Target, the Mrr N-terminal domain-containing protein from Desulfovibrio: MKIPKFYDLMTPVLRVLENLGGTAPFEIIAEEIVESLEIPKEEACSLYKSCGAGATKIEHNVAYAAKYLCSYGVIEKVEPNVWTLTDKYEPGMVVTHENILDAAKERLMVRSKFGCGV

Starting binder, a nanobody (VHH) of 121 residues: QVQLVETGGGSVQAGDSLTLSCAASERVSDFFALGWYRQVPGKEREPVAALFNIGGSTNYADSVEGRFTISRDNAKNTMYLRMSSLKPEDTAVYYCAAVKNLRDLSGYQYWGQGTQVTVSS

Here is the predicted structure of the unmutated complex.
């Protein structure tokens, strides 16, 4: 089984956070994703030659998913390595990279009555 | 504190090419989006081009599509606007801009000081 890419992990991150009560450490989020997607242990430990303290391929991809969800505004950090859902989150929400790009275009390709850009 | 500095502006003739640079004090890959705006005195700033970190996607104003190219060099922490087939209508002060995320967003958060581009007939 192939390790999911970050755009396939954005919605799973949201589901895991919701199930954990809305806030969780990154490590717990990554562990729950591996478990919930039934990723074999061998594949979950791949890429960085060690299983354990180093960053695995799945942890790397989950971190990128979290980065883009944060950029979208549906999660935020409350401490180093602790993520929480924001008030932009709606239960059952699906987030794709197309959703993020569409939101960006809508907000960033407009004429400047945006004095708020300061 | 994010600092953005534009260079490369100047005076050219219609049909010429010019490349603007925007040097950033932080890694350009750490922003959600980077962009170029331009402003003619007495008018609002208008978007020219944007580069979105996700997927390297780009977007252009209709008036510059096909003539301008936005790009970045992560090693140099620099964003570029390559302008070709320049027209007198492209005369403006060009600003680079950046934003870290969309949560509180009504627009870009960080702006350069601007660089003048003048295109003569």
């Amino acid at each position: 089984m192939k390790i999911p890419k970050f755009y396939d992990l954005m919605t799973p991150v949201l589901r895991v956070l919701e199930n954990l009560g809305g806030t969780a450490p990154f490590e717990i989020i990554a562990e729950e994703i591996v478990e919930s997607l039934e990723i074999p242990k061998e594949e979950a430990c791949s890429l960085y030659k060690s299983c354990g303290a180093g960053a695995t391929k799945i942890e790397h991809n989950v971190a990128y998913a979290a980065k883009y969800l944060c950029s979208y505004g549906v999660i935020e950090k409350v401490e180093p390595n602790v993520w929480t859902l924001t008030d932009k989150y709606e239960p059952g929400m699906v987030v794709t990279h197309e959703n993020i790009l569409d939101a960006a275009k809508e907000r960033l390709m407009v004429r400047s009555k945006f004095g708020c850009g300061v | 504190q994010v600092q953005l500095v534009e260079t490369g502006g100047g005076s050219v003739q219609a049909g010429d090419s010019l490349t603007l640079s925007c040097a950033a004090s932080e890694r350009v890959s750490d922003f959600f989006a980077l962009g170029w705006y331009r402003q003619v005195p007495g008018k609002e700033r208008e978007p020219v081009a944007a580069l979105f970190n996700i997927g390297g996607s780009t977007n252009y104003a209709d008036s510059v599509e096909g003539r301008f190219t936005i790009s970045r060099d992560n090693a140099k922490n620099t964003m570029y606007l390559r302008m070709s087939s320049l027209k007198p209508e492209d005369t403006a002060v060009y600003y680079c801009a950046a934003v870290k995320n969309l949560r509180d967003l009504s627009g870009y958060q960080y702006w350069g000081q601007g660089t003048q581009v003048t295109v003569s007939s």

The site is a mostly helical face of the target, taking in Phe6, the stretch from Lys67 to Gly73, and the helix that runs from His97 to Leu108 with the loop after it. Numbering is sequential along each chain, rather than by an antibody scheme. All structures and binding outcomes here come from computation, not experiment. The starting binder, which cannot be placed reliably on the target, is the first running best.

Predicted affinity following F52R/S106T turns out lower. The candidate trades an aromatic ring in CDR2 for a positive charge and adds a methyl group in CDR3. Neither it nor the starting binder has a dependable pose, so contacts cannot explain the drop.

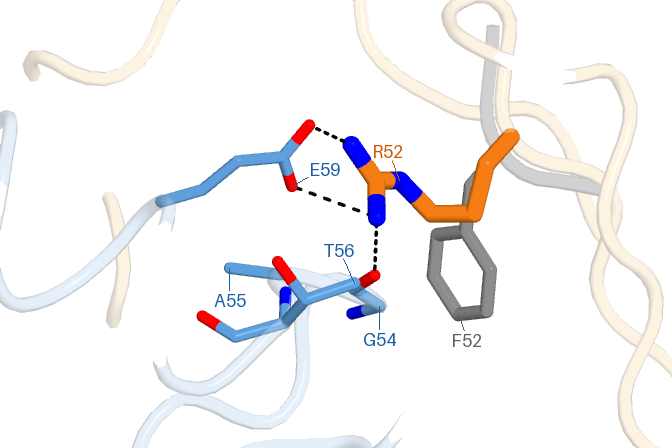
F52R near target Gly54, Ala55, Thr56 and Glu59 in an overlay of the two designs, with the old side chain gray, the new one orange and target residues blue. Here and below, any dashes link polar atoms that lie close in one sampled model; some don't hold up in repeat predictions, and the text doesn't count them.

Introduced into the running best, N53Q/G55L/L102I produces a large gain in predicted binding. A defined pose appears. In CDR2, Gln53 lies against target Lys67 and Tyr68, and Leu55 meets target Phe6. In CDR3, Ile102 nestles among target Tyr72, Ala103, Ala104 and Leu108, and forms hydrogen bonds involving its backbone with target Ser71 and Arg107. Covering these nonpolar patches plausibly anchors both loops, though the credit cannot be divided among the replacements. This candidate becomes the running best.

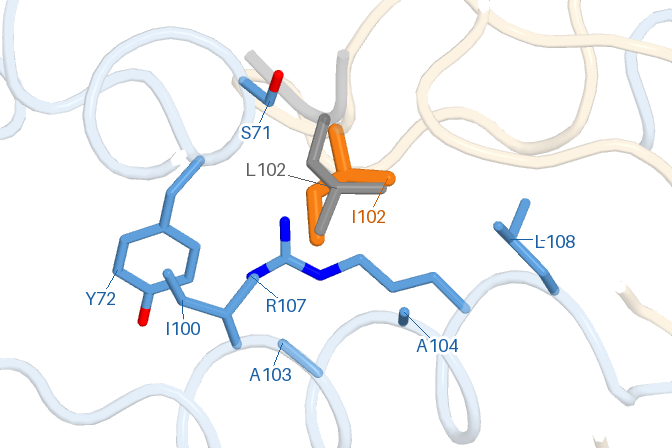
L102I among target Ser71, Tyr72, Ala103, Ala104, Arg107 and Leu108.

Once L55F/R103S is introduced, the modelled interaction weakens sharply. Binder Leu55 had contacted target Phe6, while binder Arg103 had reached target Gly73, Thr86 and Lys88 and formed salt bridges with Glu76 and Asp87. The candidate has no reliable pose. Serine lacks arginine's reach and charge, and phenylalanine may fit poorly where leucine sat; either could be responsible.

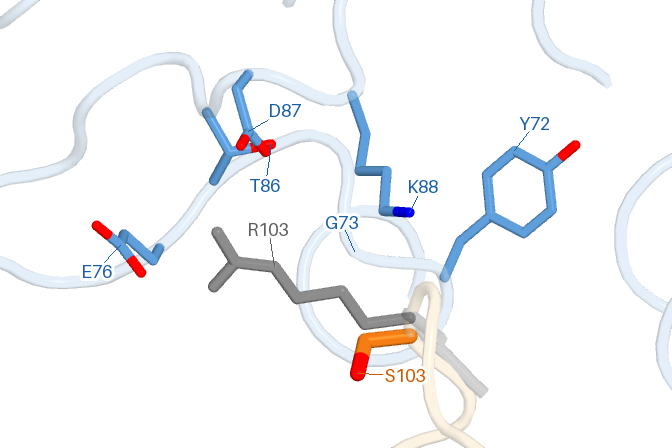
R103S in an overlay with target Gly73, Glu76, Thr86, Asp87 and Lys88.

What the A50I/R103M variant does to predicted binding, relative to the running best, is reduce it greatly. In CDR2, Ile50 rests against target Leu108 and Met109, where alanine only grazed Met109. Binder Met103 lies along target Tyr72, Gly73 and Lys88 but cannot form salt bridges. Binder Tyr37 also loses its hydrogen bond to the target Val110 backbone, and Ile102 its bond to target Ser71. The lost charge may matter, or the bulkier Ile50 may nudge the binder out of register.

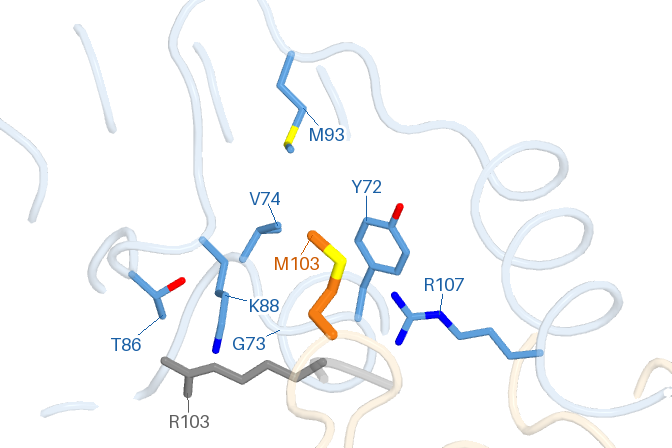
R103M beside target Tyr72, Gly73, Thr86 and Lys88.

Computed affinity following F32T/R103D turns out much lower. In CDR1, Phe32 had covered target Ser71, Ile100 and Ala104, a span too wide for threonine. Binder Asp103 brings a negative charge to where arginine had paired with target Glu76 and Asp87. Lost packing and repulsion are both plausible causes, but no trustworthy pose remains to tell them apart.

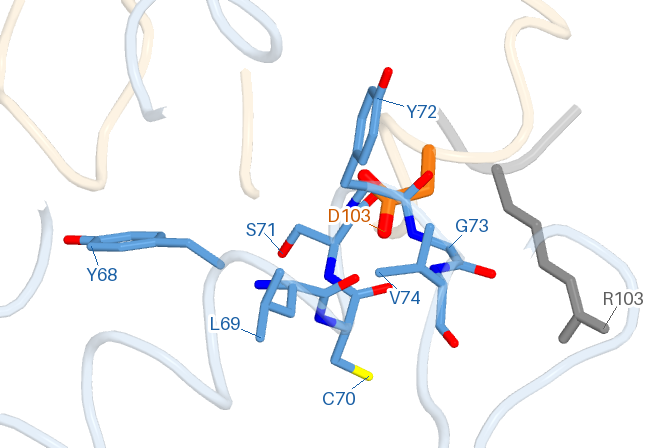
R103D in an overlay with target Cys70, Ser71, Tyr72 and Gly73.

Introduced into the running best, L55I/G107P produces a large loss in predicted binding. The pose becomes uncertain. Isoleucine branches closer to the backbone than leucine and may meet target Phe6 less well. Binder Gly107 only brushed target Arg107 and Leu108, but proline there could force CDR3 into a different shape.

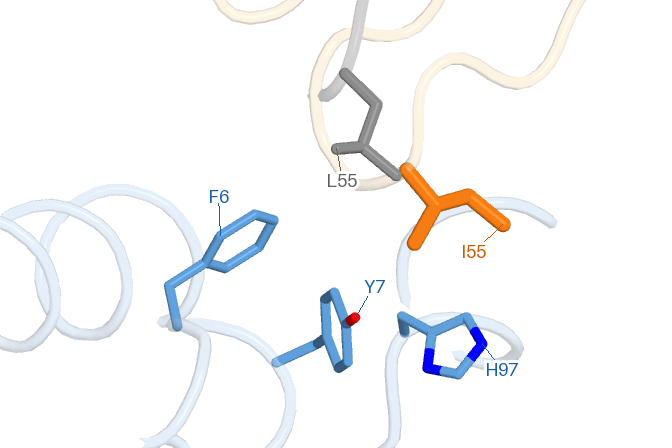
L55I near target Phe6, Tyr7 and His97.

Once I102L/R103P/L105A is introduced, the modelled interaction weakens. CDR3 shifts: Leu102 now touches target Ser71 and Ile100, giving up isoleucine's hydrogen bonds and its place by Tyr72. Binder Pro103 leaves the acidic residues for target Ala104, Arg107 and Leu108, with a backbone hydrogen bond to Arg107. Binder Ala105 hardly reaches target Arg107, which leucine had lain against. Binder Phe32 gains target Tyr68 as Gln53 and Ile54 lose it, suggesting that the rearrangement spreads beyond one loop.

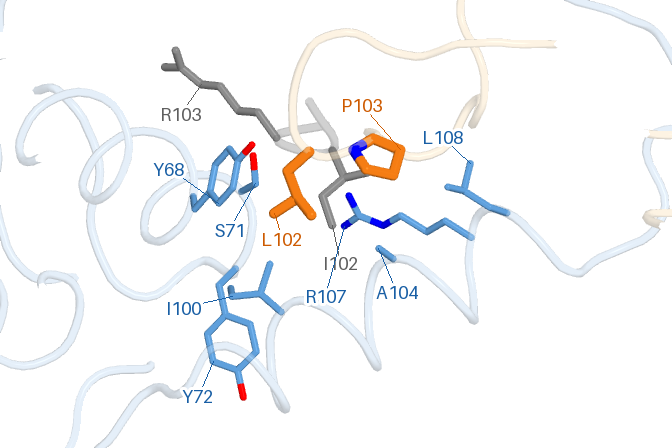
I102L and R103P in an overlay with target Ser71, Tyr72, Ile100, Ala104, Arg107 and Leu108.

What the G56D/K100R variant does to predicted binding is improve it. Position 56 in CDR2 has no lasting target contact before or after, and Arg100 in CDR3 only skims target Ser71, as lysine did. Binder Arg103 gains a backbone-to-backbone hydrogen bond with target Ser71 and leaves Thr86. The replacements' own contacts do not explain the gain, which may come through loop shape. Both are carried forward in the new running best.

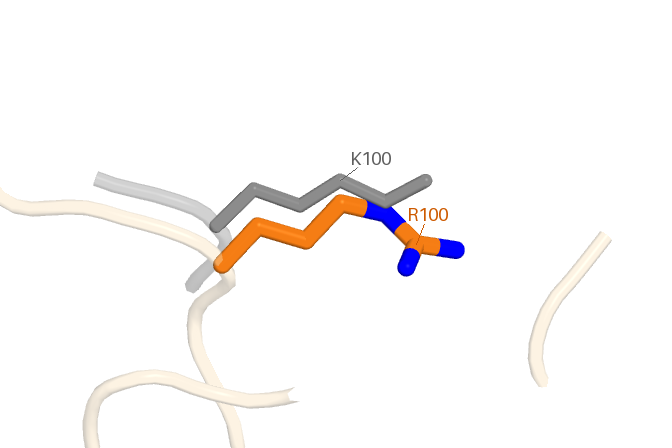
K100R, with no target residue near enough to be drawn.

Predicted affinity following I102L/L105A turns out lower. Binder Leu102 keeps the hydrogen bonds to target Ser71 and Arg107 and touches Ala104 and Arg107, but loses Tyr72, Ala103 and Leu108. Binder Ala105 again falls nearly short of target Arg107, and binder Arg103 loses its bond to target Ser71. With no proline involved this time, thinner nonpolar packing by CDR3 is a reasonable explanation.

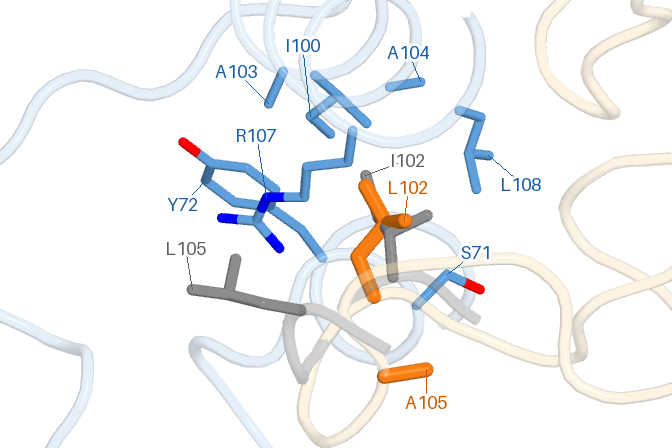
I102L and L105A with target Ser71, Tyr72, Ala104, Arg107 and Leu108.

Introduced into the running best, F32Y/F52L/I102V produces a steep loss in computed binding. No dependable pose survives. All three original side chains had touched target Ala104, with Phe32 also reaching target Ile100 and Phe52 target Leu101. Adding a hydroxyl to one and shrinking the other two probably spoils the fit along this nonpolar helix face.

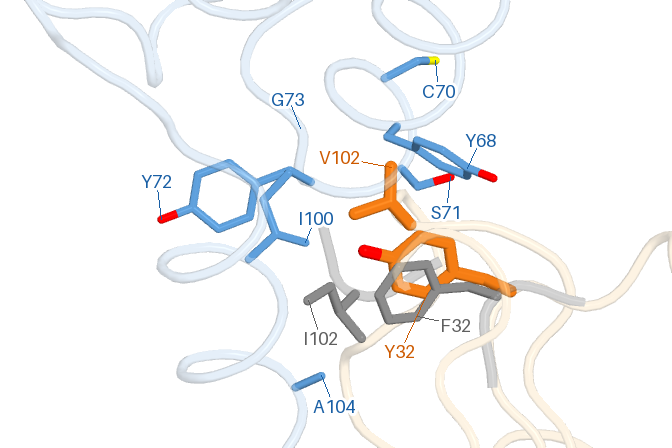
I102V and F32Y in an overlay with target Tyr68, Ser71, Tyr72, Ile100 and Ala104.

Once L55G/Y108F is introduced, the predicted interaction weakens greatly. The candidate cannot be placed with confidence. Returning to glycine removes the side chain that met target Phe6. In CDR3, Phe108 retains the ring that lay against target Leu108 and loses only a hydroxyl, so the missing leucine is the likelier cause, though it is not tested alone.

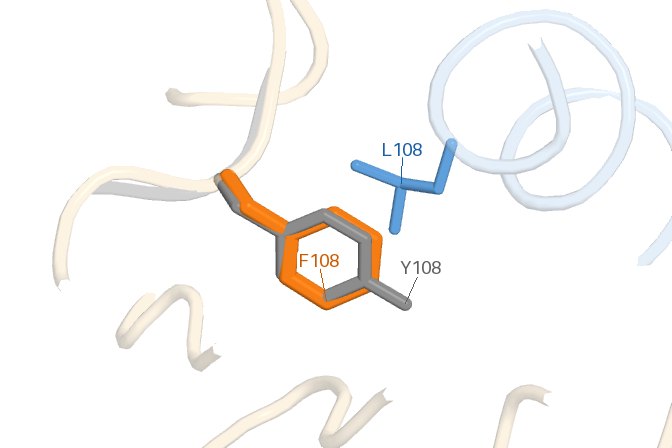
Y108F in an overlay with target Leu108.

What the I54T/L55I/L105R variant does to modelled binding is reduce it severely. The pose is again unresolved. In CDR2, Ile54 had filled a hydrophobic patch of target Phe6, Tyr68, Ile100 and Leu101, which a smaller, polar threonine should suit poorly. Its neighbor Leu55, against target Phe6, changes shape too, and binder Arg105 puts a positive charge where leucine had rested on target Arg107. Any of these could contribute.

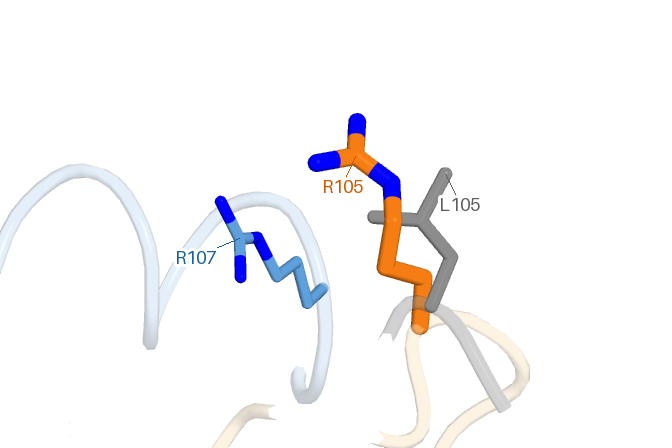
L105R in an overlay with target Arg107.

Predicted affinity following V99T/R103K turns out higher. In CDR3, Thr99 makes only glancing contact with target Leu108, where valine sat more closely. Binder Lys103 stays against target Gly73 without arginine's backbone bond to Ser71, but binder Arg100 now makes a backbone hydrogen bond to that serine, and Ile54 adds target His97. Lysine keeps the positive charge but shows no salt bridge, so that specific pairing seems dispensable. The pair may help the loops settle, and this candidate becomes the running best.

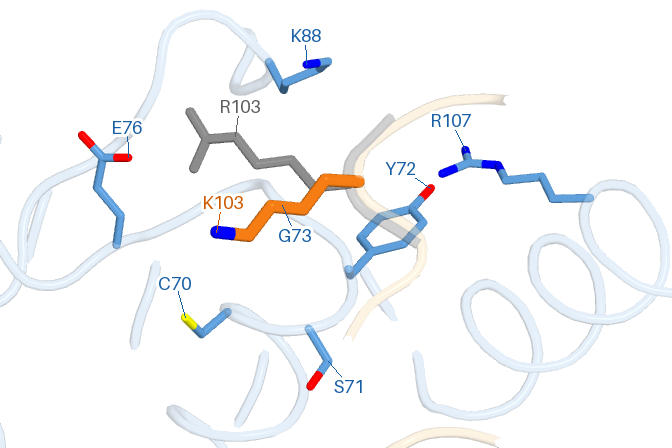
R103K near target Ser71, Tyr72, Gly73, Glu76 and Lys88.

Introduced into the running best, N59Y/I102L produces a loss in predicted binding. In CDR2, Tyr59 keeps asparagine's contact with target Lys105 but not Met109. Binder Leu102 holds most of isoleucine's contacts, yet once more misses target Tyr72. Binder Arg100 loses its bond to target Ser71, and Leu105 leaves target Arg107. New contacts from binder Ala50 to target Met109 and binder Phe52 to target Leu108 apparently do not compensate.

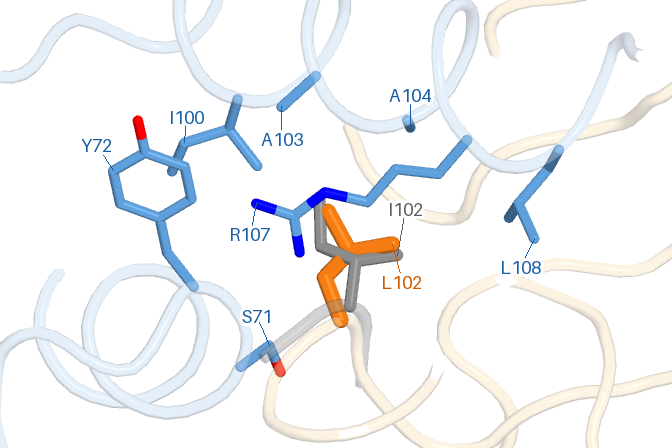
I102L among target Ser71, Tyr72, Ala103, Ala104 and Leu108.

Once F32N/N59D/I102Q is introduced, the computed interaction weakens drastically. No credible pose remains. Polar amides replace the two hydrophobic side chains that flanked target Ser71 and Ala104, and burying them would probably be costly. Binder Asp59 could in principle pair with target Lys105, but any such benefit is hidden.

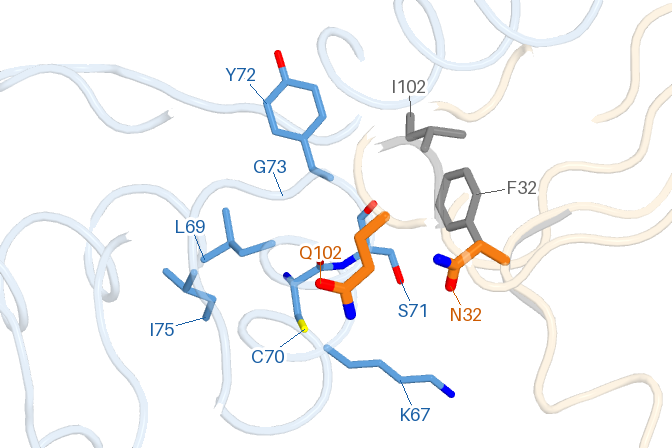
I102Q and F32N in an overlay with target Cys70, Ser71, Tyr72 and Gly73.

What the Q53W/L55I variant does to predicted binding is cut it sharply. The binder's position becomes uncertain. Tryptophan may be too bulky where Gln53 lay against target Tyr68. Every candidate with Ile55 in place of the leucine at target Phe6 has also lost its pose, though always alongside other replacements.

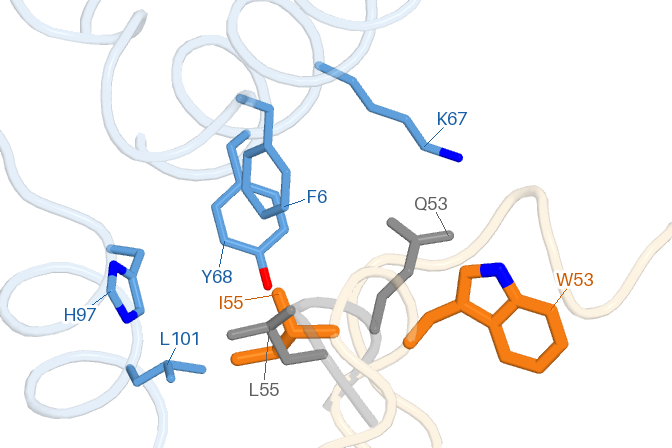
L55I and Q53W near target Phe6, Lys67, Tyr68, His97 and Leu101.

Modelled affinity following Q53N/I54L/K103P turns out far lower. The shorter Asn53 scarcely reaches target Lys67 and Tyr68, while Leu54 touches the same target residues as isoleucine. Binder Pro103 leaves target Gly73 for Leu108 and a backbone hydrogen bond to Arg107. Binder Ile102 loses its own bond to target Arg107, and Arg100 its bond to target Ser71. A distorted CDR3 and a looser hold on target Tyr68 could both account for the fall.

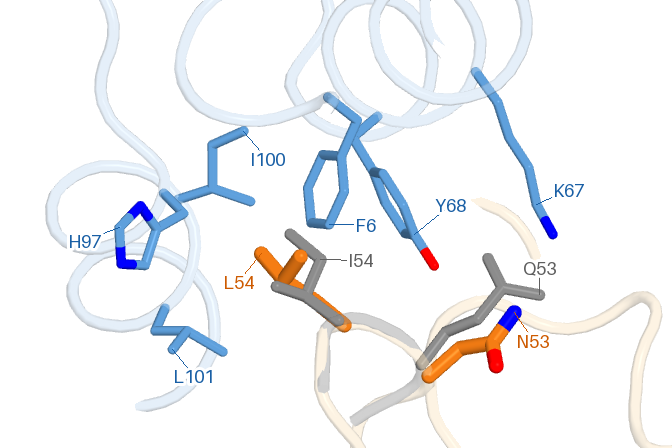
I54L and Q53N with target Phe6, Lys67, Tyr68, His97, Ile100 and Leu101.

Introduced into the running best, I54L/I102L/S106D produces a loss in predicted binding. Binder Leu54 again preserves its neighbors, and position 106 has no lasting target contact as serine or aspartate. Binder Leu102 misses target Tyr72, Gln53 leaves target Tyr68, and Arg100 loses its bond to target Ser71. Despite new contacts from binder Phe32, Ala50 and Phe52, the leucines seem to seat the loops less well.

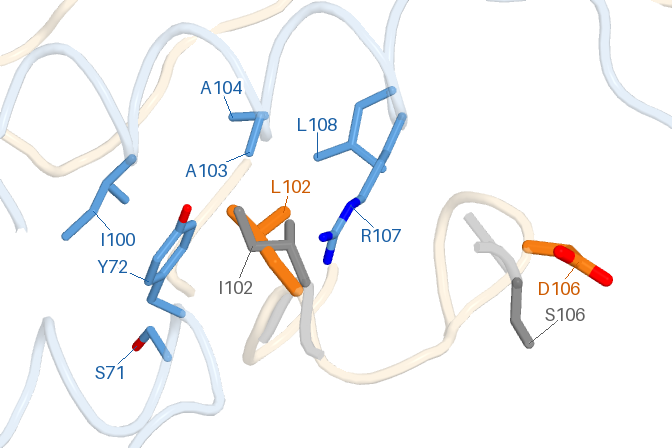
I102L and S106D with target Ser71, Tyr72, Ala103, Ala104, Arg107 and Leu108.

The best design overall is the V99T/R103K candidate, which carries N53Q/G55L/G56D/V99T/K100R/L102I/R103K relative to the start. Its predicted binding is far better than the starting binder's, and its modelled interface is moderately confident.

Final binder: QVQLVETGGGSVQAGDSLTLSCAASERVSDFFALGWYRQVPGKEREPVAALFQILDSTNYADSVEGRFTISRDNAKNTMYLRMSSLKPEDTAVYYCAATRNIKDLSGYQYWGQGTQVTVSS

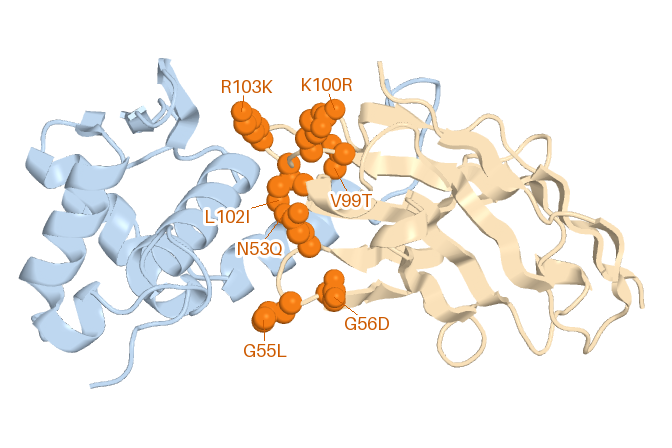
The whole final complex, with the target pale blue, the binder pale orange and the side chains that differ from the start as orange spheres.

The predictions favor a binder that covers the target's nonpolar helical face with closely fitted hydrophobic side chains, although no replacement was tested alone. Binder Ile54 and Leu55 take the patch around target Phe6, with Gln53 alongside on target Tyr68. The aromatic rings of binder Phe32 and Phe52 cover target Ile100, Leu101 and Ala104. At binder position 102, isoleucine is preferred: it reaches target Tyr72, which leucine never does, while its backbone bonds to target Ser71. Binder Leu105 and Tyr108 extend the packing to target Arg107 and Leu108, and a long, positive side chain is favored at binder position 103, beside target Gly73.

The framework contributes too, and is unchanged throughout. Binder Tyr37 hydrogen bonds to the backbone of target Leu108 and Val110, Arg45 pairs backbones with target Ser112, Glu46 forms a salt bridge with target Arg111, and Pro47 lies against target Met109 to Arg111.

The predictions disfavor candidates that make the binder's hydrophobic anchors smaller or more polar, replace Leu55, remove or reverse the charge at position 103, or put proline into CDR3. Even swaps between leucine and isoleucine deserve caution, since this surface appears to select for side-chain shape as well as hydrophobicity.